Antibody design against 5-carboxymethyl-2-hydroxymuconate isomerase

The target is 5-carboxymethyl-2-hydroxymuconate isomerase from Rhodobacterales, and the binder is an antibody Fv.

Target sequence: MPHATLSYSADLDIDAPALLQEIEEILNAHDPGAGPCKGRAYPAQEFLHTHVLIRISALSKPHRDAAFTAALLSDLEMRIKARLSQACYFTLAIDYSGPNYVTNRFTPEA

Starting design: VH: EVQLLESGGRLVQPGGSLTLSCAASGFTLNNGIMSWLRQAPGKGLEWVSGINLSNGVTYYAASVKGRFTISRDNSKNTLYLQMNSLTADDTAVYYCAKGGVSPKSVYGFAYWGQGTLVTVSS VL: DIQMTQSPSTLSASVGDRVNITCRASQSIVSWLAWYQQKPGKAPKFLMYKADKLQTGVPSRFSGSGSGTEFTLTISSLQPDDFATYYCQHAVVPYTTFGQGTKVEIK

The site spans two helical stretches of the target, Glu22 to His30 and Ala70 to Arg83, mixing charged and nonpolar side chains. All structures and outcomes here are model predictions, and experiments might show otherwise.

Numbering runs sequentially along each chain. Swapped residues and those marked heavy-chain or light-chain belong to the antibody. Each design is compared with the incumbent, the best so far.

What does heavy-chain Ser54→Asn do? Prediction: a large loss. Serine in CDR-H2 hydrogen-bonds to target Glu77, and with asparagine the model finds no reliable binding position. The short hydroxyl may suit that carboxylate's geometry better than an amide does.

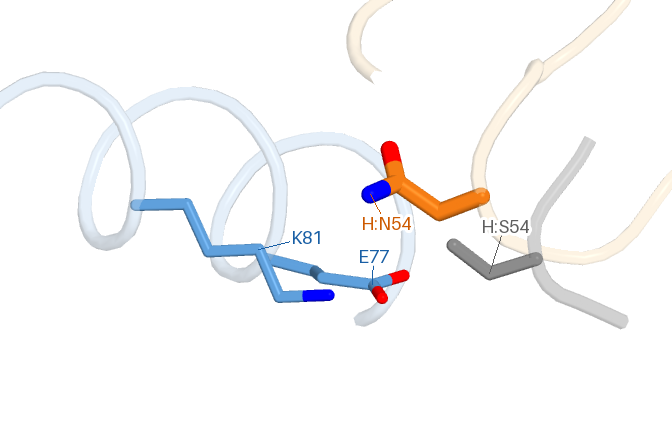
Heavy-chain Ser54→Asn beside target Glu77 and Lys81, with the old side chain gray, the new one orange and target residues blue. Throughout, dashed lines are the polar contacts of just the one model drawn; the text goes by what most predictions agree on, which may be fewer bonds.

What about heavy-chain Ile33→Leu and Val106→Ser with light-chain Ile29→Val and Val92→Lys? Prediction: strongly disfavored by the calculation. In the incumbent, Ile33 rests on target Ser74, Val106 on target Met78 and Ala82, and Val92 on target Ala29 and His30; Ile29 makes no lasting contact. The variant docks uncertainly. Replacing greasy contacts with polar or charged groups may hurt, but no swap is isolated.

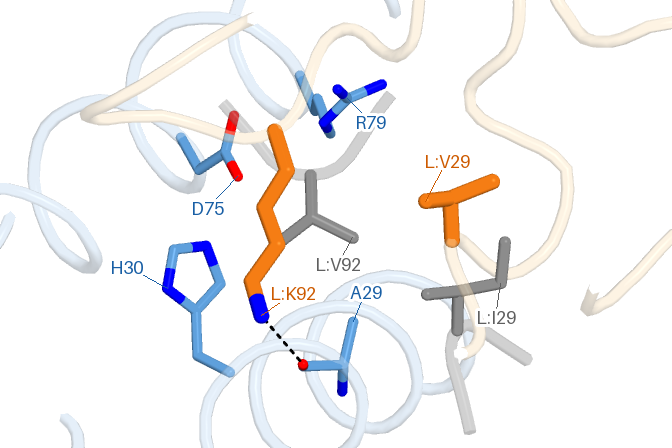
Light-chain Val92→Lys and Ile29→Val with target Ala29, His30, Asp75 and Arg79.

How do heavy-chain Asn31→Asp, Asn52→Ile and Tyr59→Trp fare with light-chain Val92→Ile? Prediction: less likely to bind, by the model. Asn31 hydrogen-bonds to target Lys81, Asn52 to target Ser74 and Glu77, and Tyr59 to target Ser74 and the Ala70 backbone. No dependable complex emerges. Isoleucine cannot replace asparagine's hydrogen bonds, which is one possible cause.

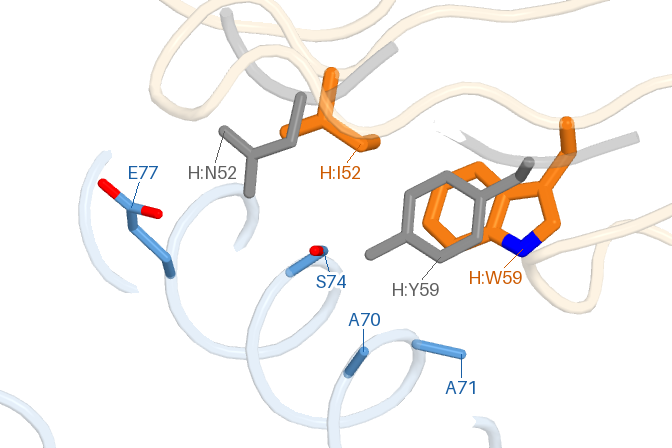
Heavy-chain Tyr59→Trp and Asn52→Ile with target Ala70, Ala71, Ser74 and Glu77.

What follows from light-chain Lys50→Arg? Prediction: expected to be a weaker binder. Both side chains, in CDR-L2, form salt bridges with target Glu22 and Glu25 and lie near the like charge of target Arg83. The contacts do not explain the difference.

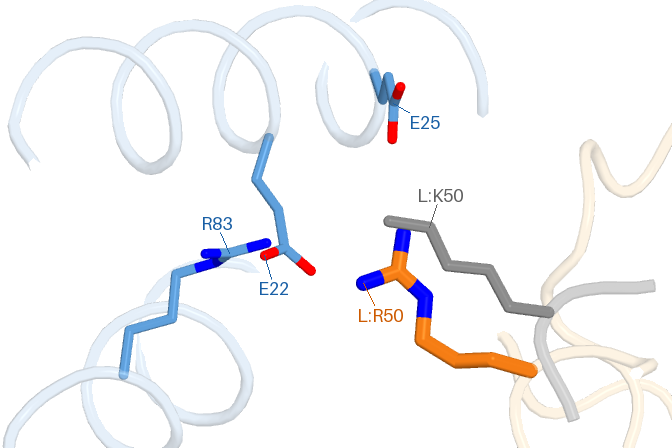
Light-chain Lys50→Arg with target Glu22, Glu25 and Arg83.

What if heavy-chain Tyr59→Thr joins light-chain Val92→Ala and Pro94→Thr? Prediction: the loss is large. Tyr59 covers target Ala70 and Ala71, Pro94 also meets Ala71, and Val92 lies against the other helix. The variant has no convincing placement, perhaps because smaller or more polar residues leave these patches uncovered.

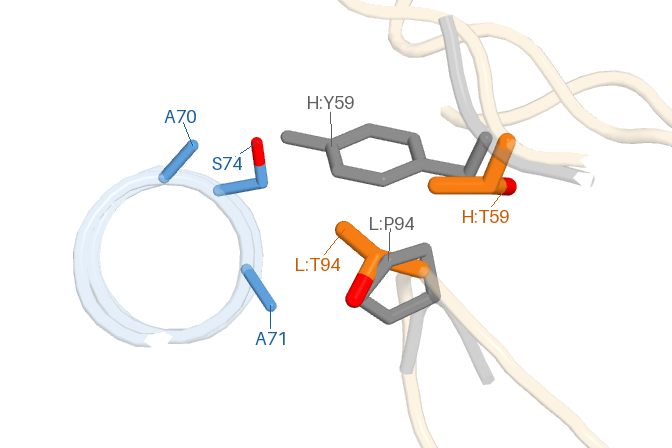
Heavy-chain Tyr59→Thr and light-chain Pro94→Thr with target Ala70, Ala71 and Ser74.

How about heavy-chain Val101→Thr and Val106→Ala with light-chain Val92→Leu? Prediction: a gain, and this design becomes the incumbent. Position 101 grazes target Ala82 either way. Position 106, in CDR-H3, trades packing on target Met78 and Ala82 for a backbone hydrogen bond to target Arg79. Leu92, in CDR-L3, retains the contact with target Ala29 and His30 and may fill that space better, though the credit cannot be divided.

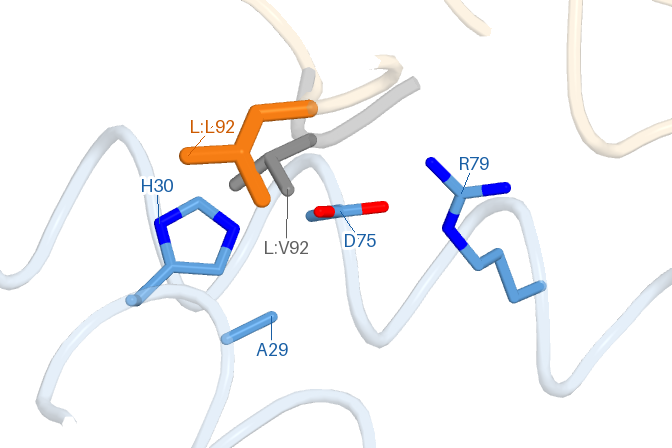
Light-chain Val92→Leu with target Ala29, His30, Asp75 and Arg79.

What comes of heavy-chain Tyr59→Thr, Ser102→Trp and Ala106→Val? Prediction: far less likely to bind, by the model, with no settled docking. Ser102 only skims target Ala82, so tryptophan adds bulk at the rim, while Ala106 supplies the bond to target Arg79. Thr59 has now appeared in two large losses, which casts suspicion on removing that ring without proving it responsible.

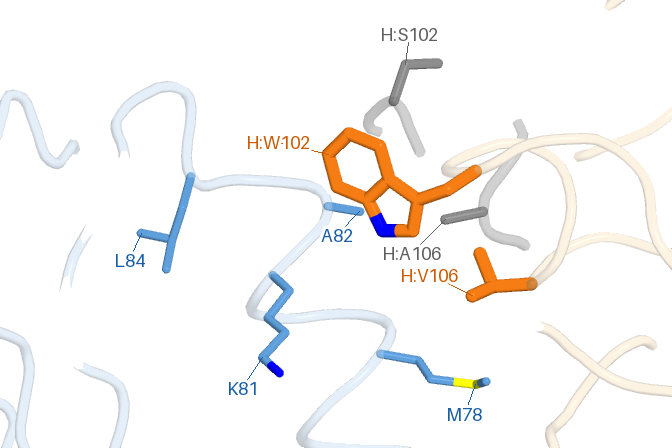
Heavy-chain Ala106→Val and Ser102→Trp with target Met78, Lys81, Ala82 and Leu84.

How does heavy-chain Ser54→Ile do with light-chain Pro94→Ala? Prediction: disfavored by the calculation. Ile54 leans on target Glu77 without serine's hydrogen bond, and Ala94 scarcely reaches target Ala71. Heavy-chain Asn52 and Asn31 also lose their bonds to target Glu77 and Lys81. New packing elsewhere apparently cannot repay the lost polar contacts.

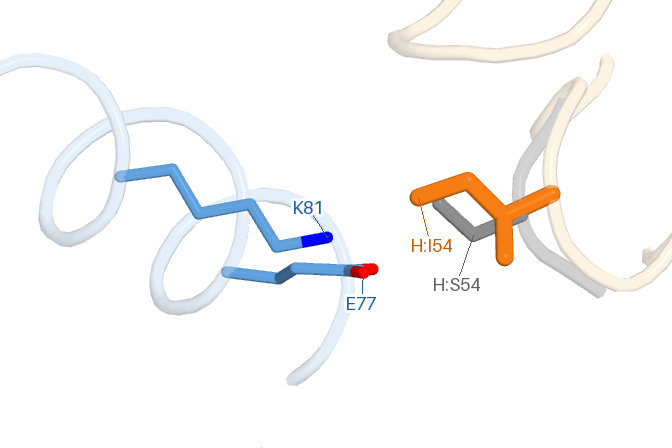
Heavy-chain Ser54→Ile with target Glu77 and Lys81.

What about heavy-chain Thr101→Trp and Ala106→Pro with light-chain Ala51→Ser and Leu92→Thr? Prediction: expected to be a much weaker binder, with no trustworthy pose. Thr101 is peripheral and Ala51 has no steady partner. Proline could reshape the backbone that bonds to target Arg79, and threonine offers target Ala29 and His30 less nonpolar surface, but the cause is unresolved.

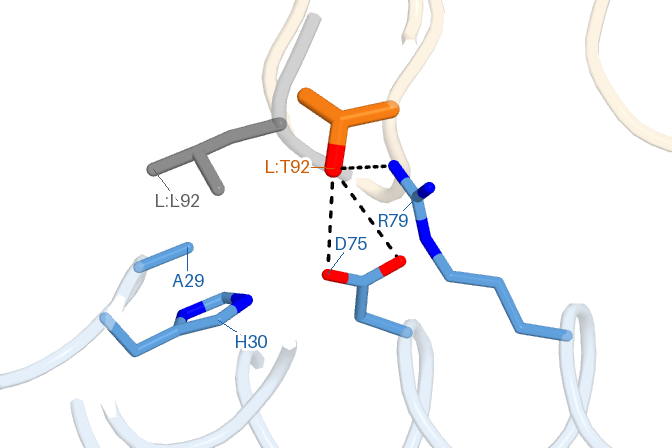
Light-chain Leu92→Thr with target Ala29, His30, Asp75 and Arg79.

What happens with heavy-chain Ser102→Thr and light-chain Trp32→Tyr? Prediction: favored by the calculation, so both swaps carry forward. Tyr32, in CDR-L1, keeps tryptophan's packing against target Glu25, Ile26, Ala29 and Arg79 and adds a hydrogen bond to target Glu22. Light-chain Val30 gains contacts along the same helix. Position 102 stays marginal, making tyrosine the likelier, though unisolated, contributor.

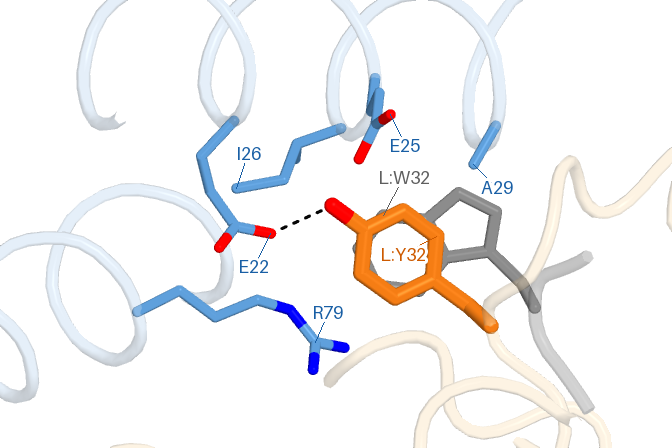
Light-chain Trp32→Tyr with target Glu22, Glu25, Ile26, Ala29 and Arg79.

How do heavy-chain Asn52→His, Thr101→Ser and Tyr107→Trp combine with light-chain Tyr32→Ile? Prediction: essentially no change, and the incumbent stays. His52 still bonds to target Glu77 but only rests against Ser74, and position 101 remains peripheral. Positions 107 and 32 both give up hydrogen bonds to target Glu22. Ile32 touches just target Ile26 and Ala29, while Trp107 newly reaches Ile26, so the larger ring may compensate.

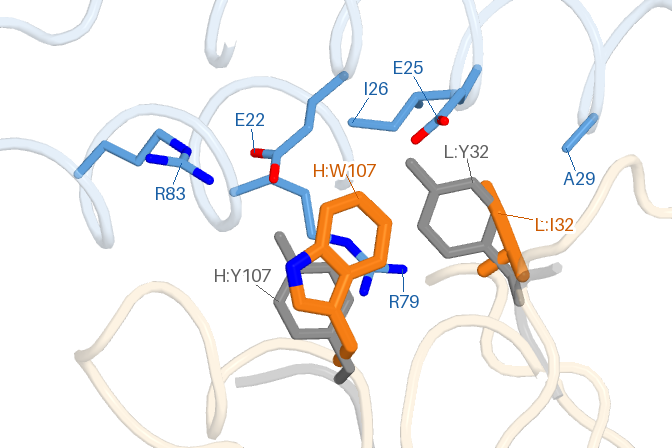
Light-chain Tyr32→Ile and heavy-chain Tyr107→Trp with target Glu22, Glu25, Ile26, Ala29, Arg79 and Arg83.

What if heavy-chain Thr102→Tyr accompanies light-chain Gln27→Lys and Tyr32→Asn? Prediction: a large loss, with the docking left uncertain. Thr102 and Gln27 only brush the target, whereas Tyr32 spans both helices. Small, polar asparagine may cover target Ile26 and Ala29 poorly, though the other swaps could contribute.

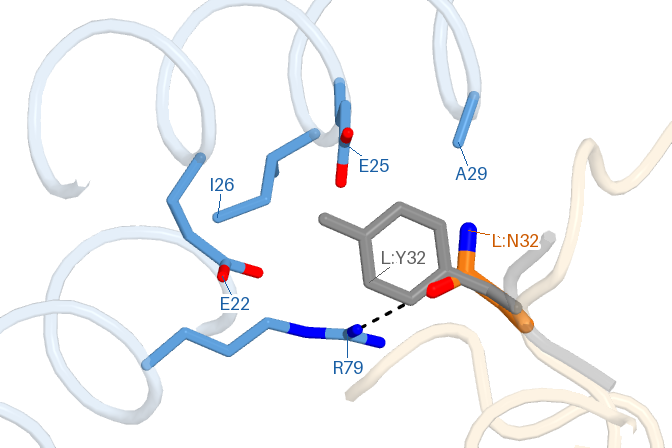
Light-chain Tyr32→Asn with target Glu22, Glu25, Ile26, Ala29 and Arg79.

What do heavy-chain Gly99→Ile and Lys104→Glu bring with light-chain Val93→Ile? Prediction: more likely to bind, by the model, and this is the new incumbent. Ile93 keeps valine's backbone bond to target Asp75 and extends its packing from Asp75 and Met78 to Ser74 and Arg79. Heavy-chain Thr101 now meets target Lys81. The longer Ile93 plausibly helps, but positions 99 and 104, which lack steady target contacts, could act indirectly.

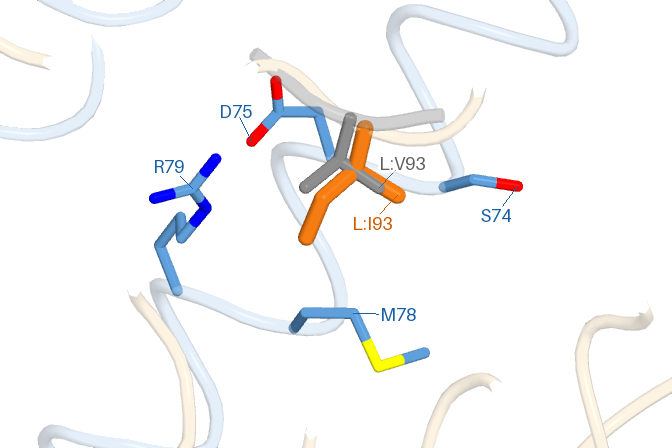
Light-chain Val93→Ile with target Ser74, Asp75, Met78 and Arg79.

How do heavy-chain Thr101→Leu and Pro103→Leu fare with light-chain Tyr32→Trp? Prediction: a loss. Leu101 loosens threonine's contact with target Met78 and Lys81, Leu103 reaches target Arg83 where proline skimmed Ala82, and Trp32 drops the hydrogen bond to target Glu22. This fits a preference for tyrosine at 32, again without isolating it.

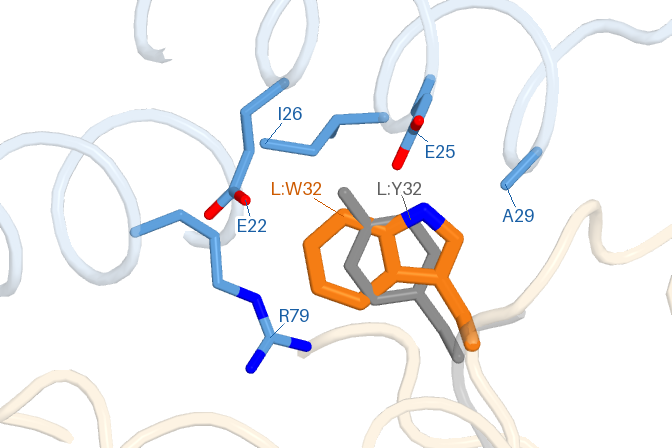
Light-chain Tyr32→Trp with target Glu22, Glu25, Ile26, Ala29 and Arg79.

What does heavy-chain Ala106→Val do alone? Prediction: expected to be a stronger binder, and the swap is kept. Alanine by now hardly contacts target Met78, Arg79 and Ala82; valine nestles against them, and heavy-chain Pro103 closes on Ala82. Filling this largely nonpolar patch seems to outweigh the lost contacts with target Lys81. The earlier gain that included Ala106 may therefore have come from its companion swaps, although the background differs.

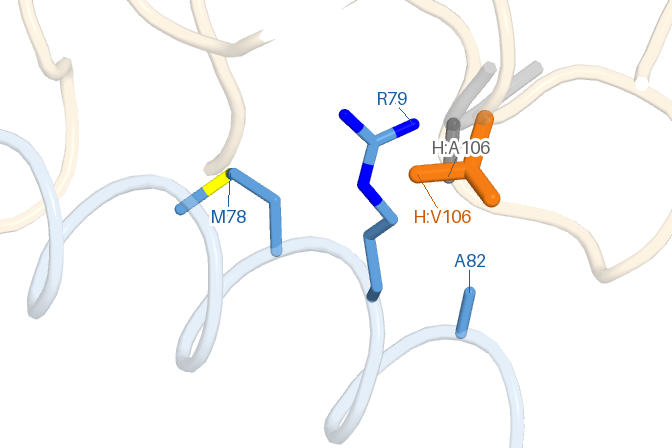
Heavy-chain Ala106→Val with target Met78, Arg79 and Ala82.

What about heavy-chain Ile33→Tyr, Tyr59→Phe and Tyr107→Asn with light-chain Ala91→Trp? Prediction: the calculation favors this design, which replaces the incumbent. Tyr33 keeps the contact with target Met78, and heavy-chain Ile99 joins it. Phe59 exchanges hydrogen bonds for packing on target Ala70, Ala71 and Ser74, suggesting the hydroxyl is dispensable. Asn107 leaves target Glu22 and hydrogen-bonds to Arg79, while Trp91 loses alanine's backbone bond to that arginine. Light-chain Tyr32 gains a bond to the target Glu25 backbone, and light-chain Val30 loses its packing. No single swap can be credited.

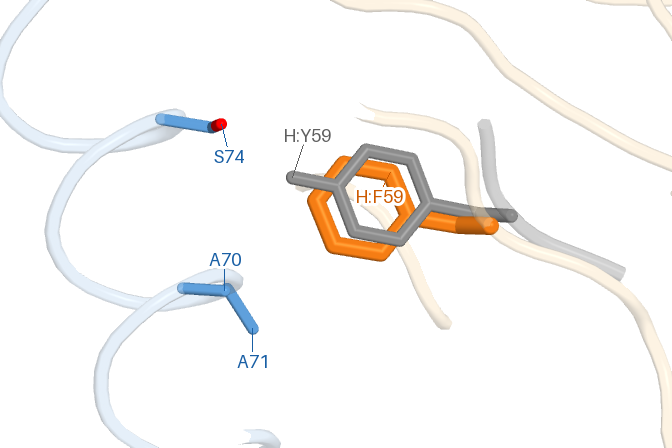
Heavy-chain Tyr59→Phe with target Ala70, Ala71 and Ser74.

That design is the best overall, with a confidently modelled interface and a large predicted gain over the start.

Final design: VH: EVQLLESGGRLVQPGGSLTLSCAASGFTLNNGYMSWLRQAPGKGLEWVSGINLSNGVTFYAASVKGRFTISRDNSKNTLYLQMNSLTADDTAVYYCAKIGTTPESVNGFAYWGQGTLVTVSS VL: DIQMTQSPSTLSASVGDRVNITCRASQSIVSYLAWYQQKPGKAPKFLMYKADKLQTGVPSRFSGSGSGTEFTLTISSLQPDDFATYYCQHWLIPYTTFGQGTKVEIK

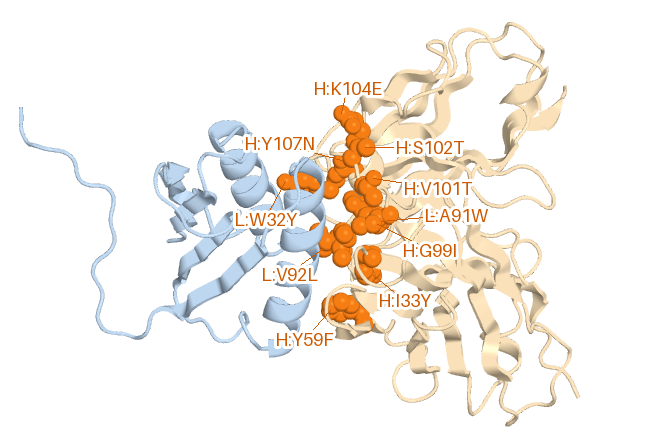
The whole final complex, target pale blue and binder pale orange, with side chains that differ from the start as orange spheres.

The predictions favor nonpolar cover around target Met78, supplied by heavy-chain Tyr33, Ile99 and Val106 and light-chain Ile93. They also favor a ring at heavy-chain 59 and light-chain Pro94 beside target Ala71, with light-chain Leu92 and Tyr32 against target Ala29. Polar partners complete the interface: heavy-chain Asn52 and Ser54 for target Glu77, heavy-chain Asn31 for target Lys81, heavy-chain Asn107 for target Arg79, and light-chain Lys50 for target Glu22 and Glu25.

Single swaps support heavy-chain Val106 over alanine, heavy-chain Ser54 over asparagine and light-chain Lys50 over arginine. On the weaker evidence of combined swaps, the predictions favor avoiding threonine at heavy-chain 59, bulky residues at heavy-chain 101 and 102, small or polar residues at light-chain 92, and asparagine at light-chain 32.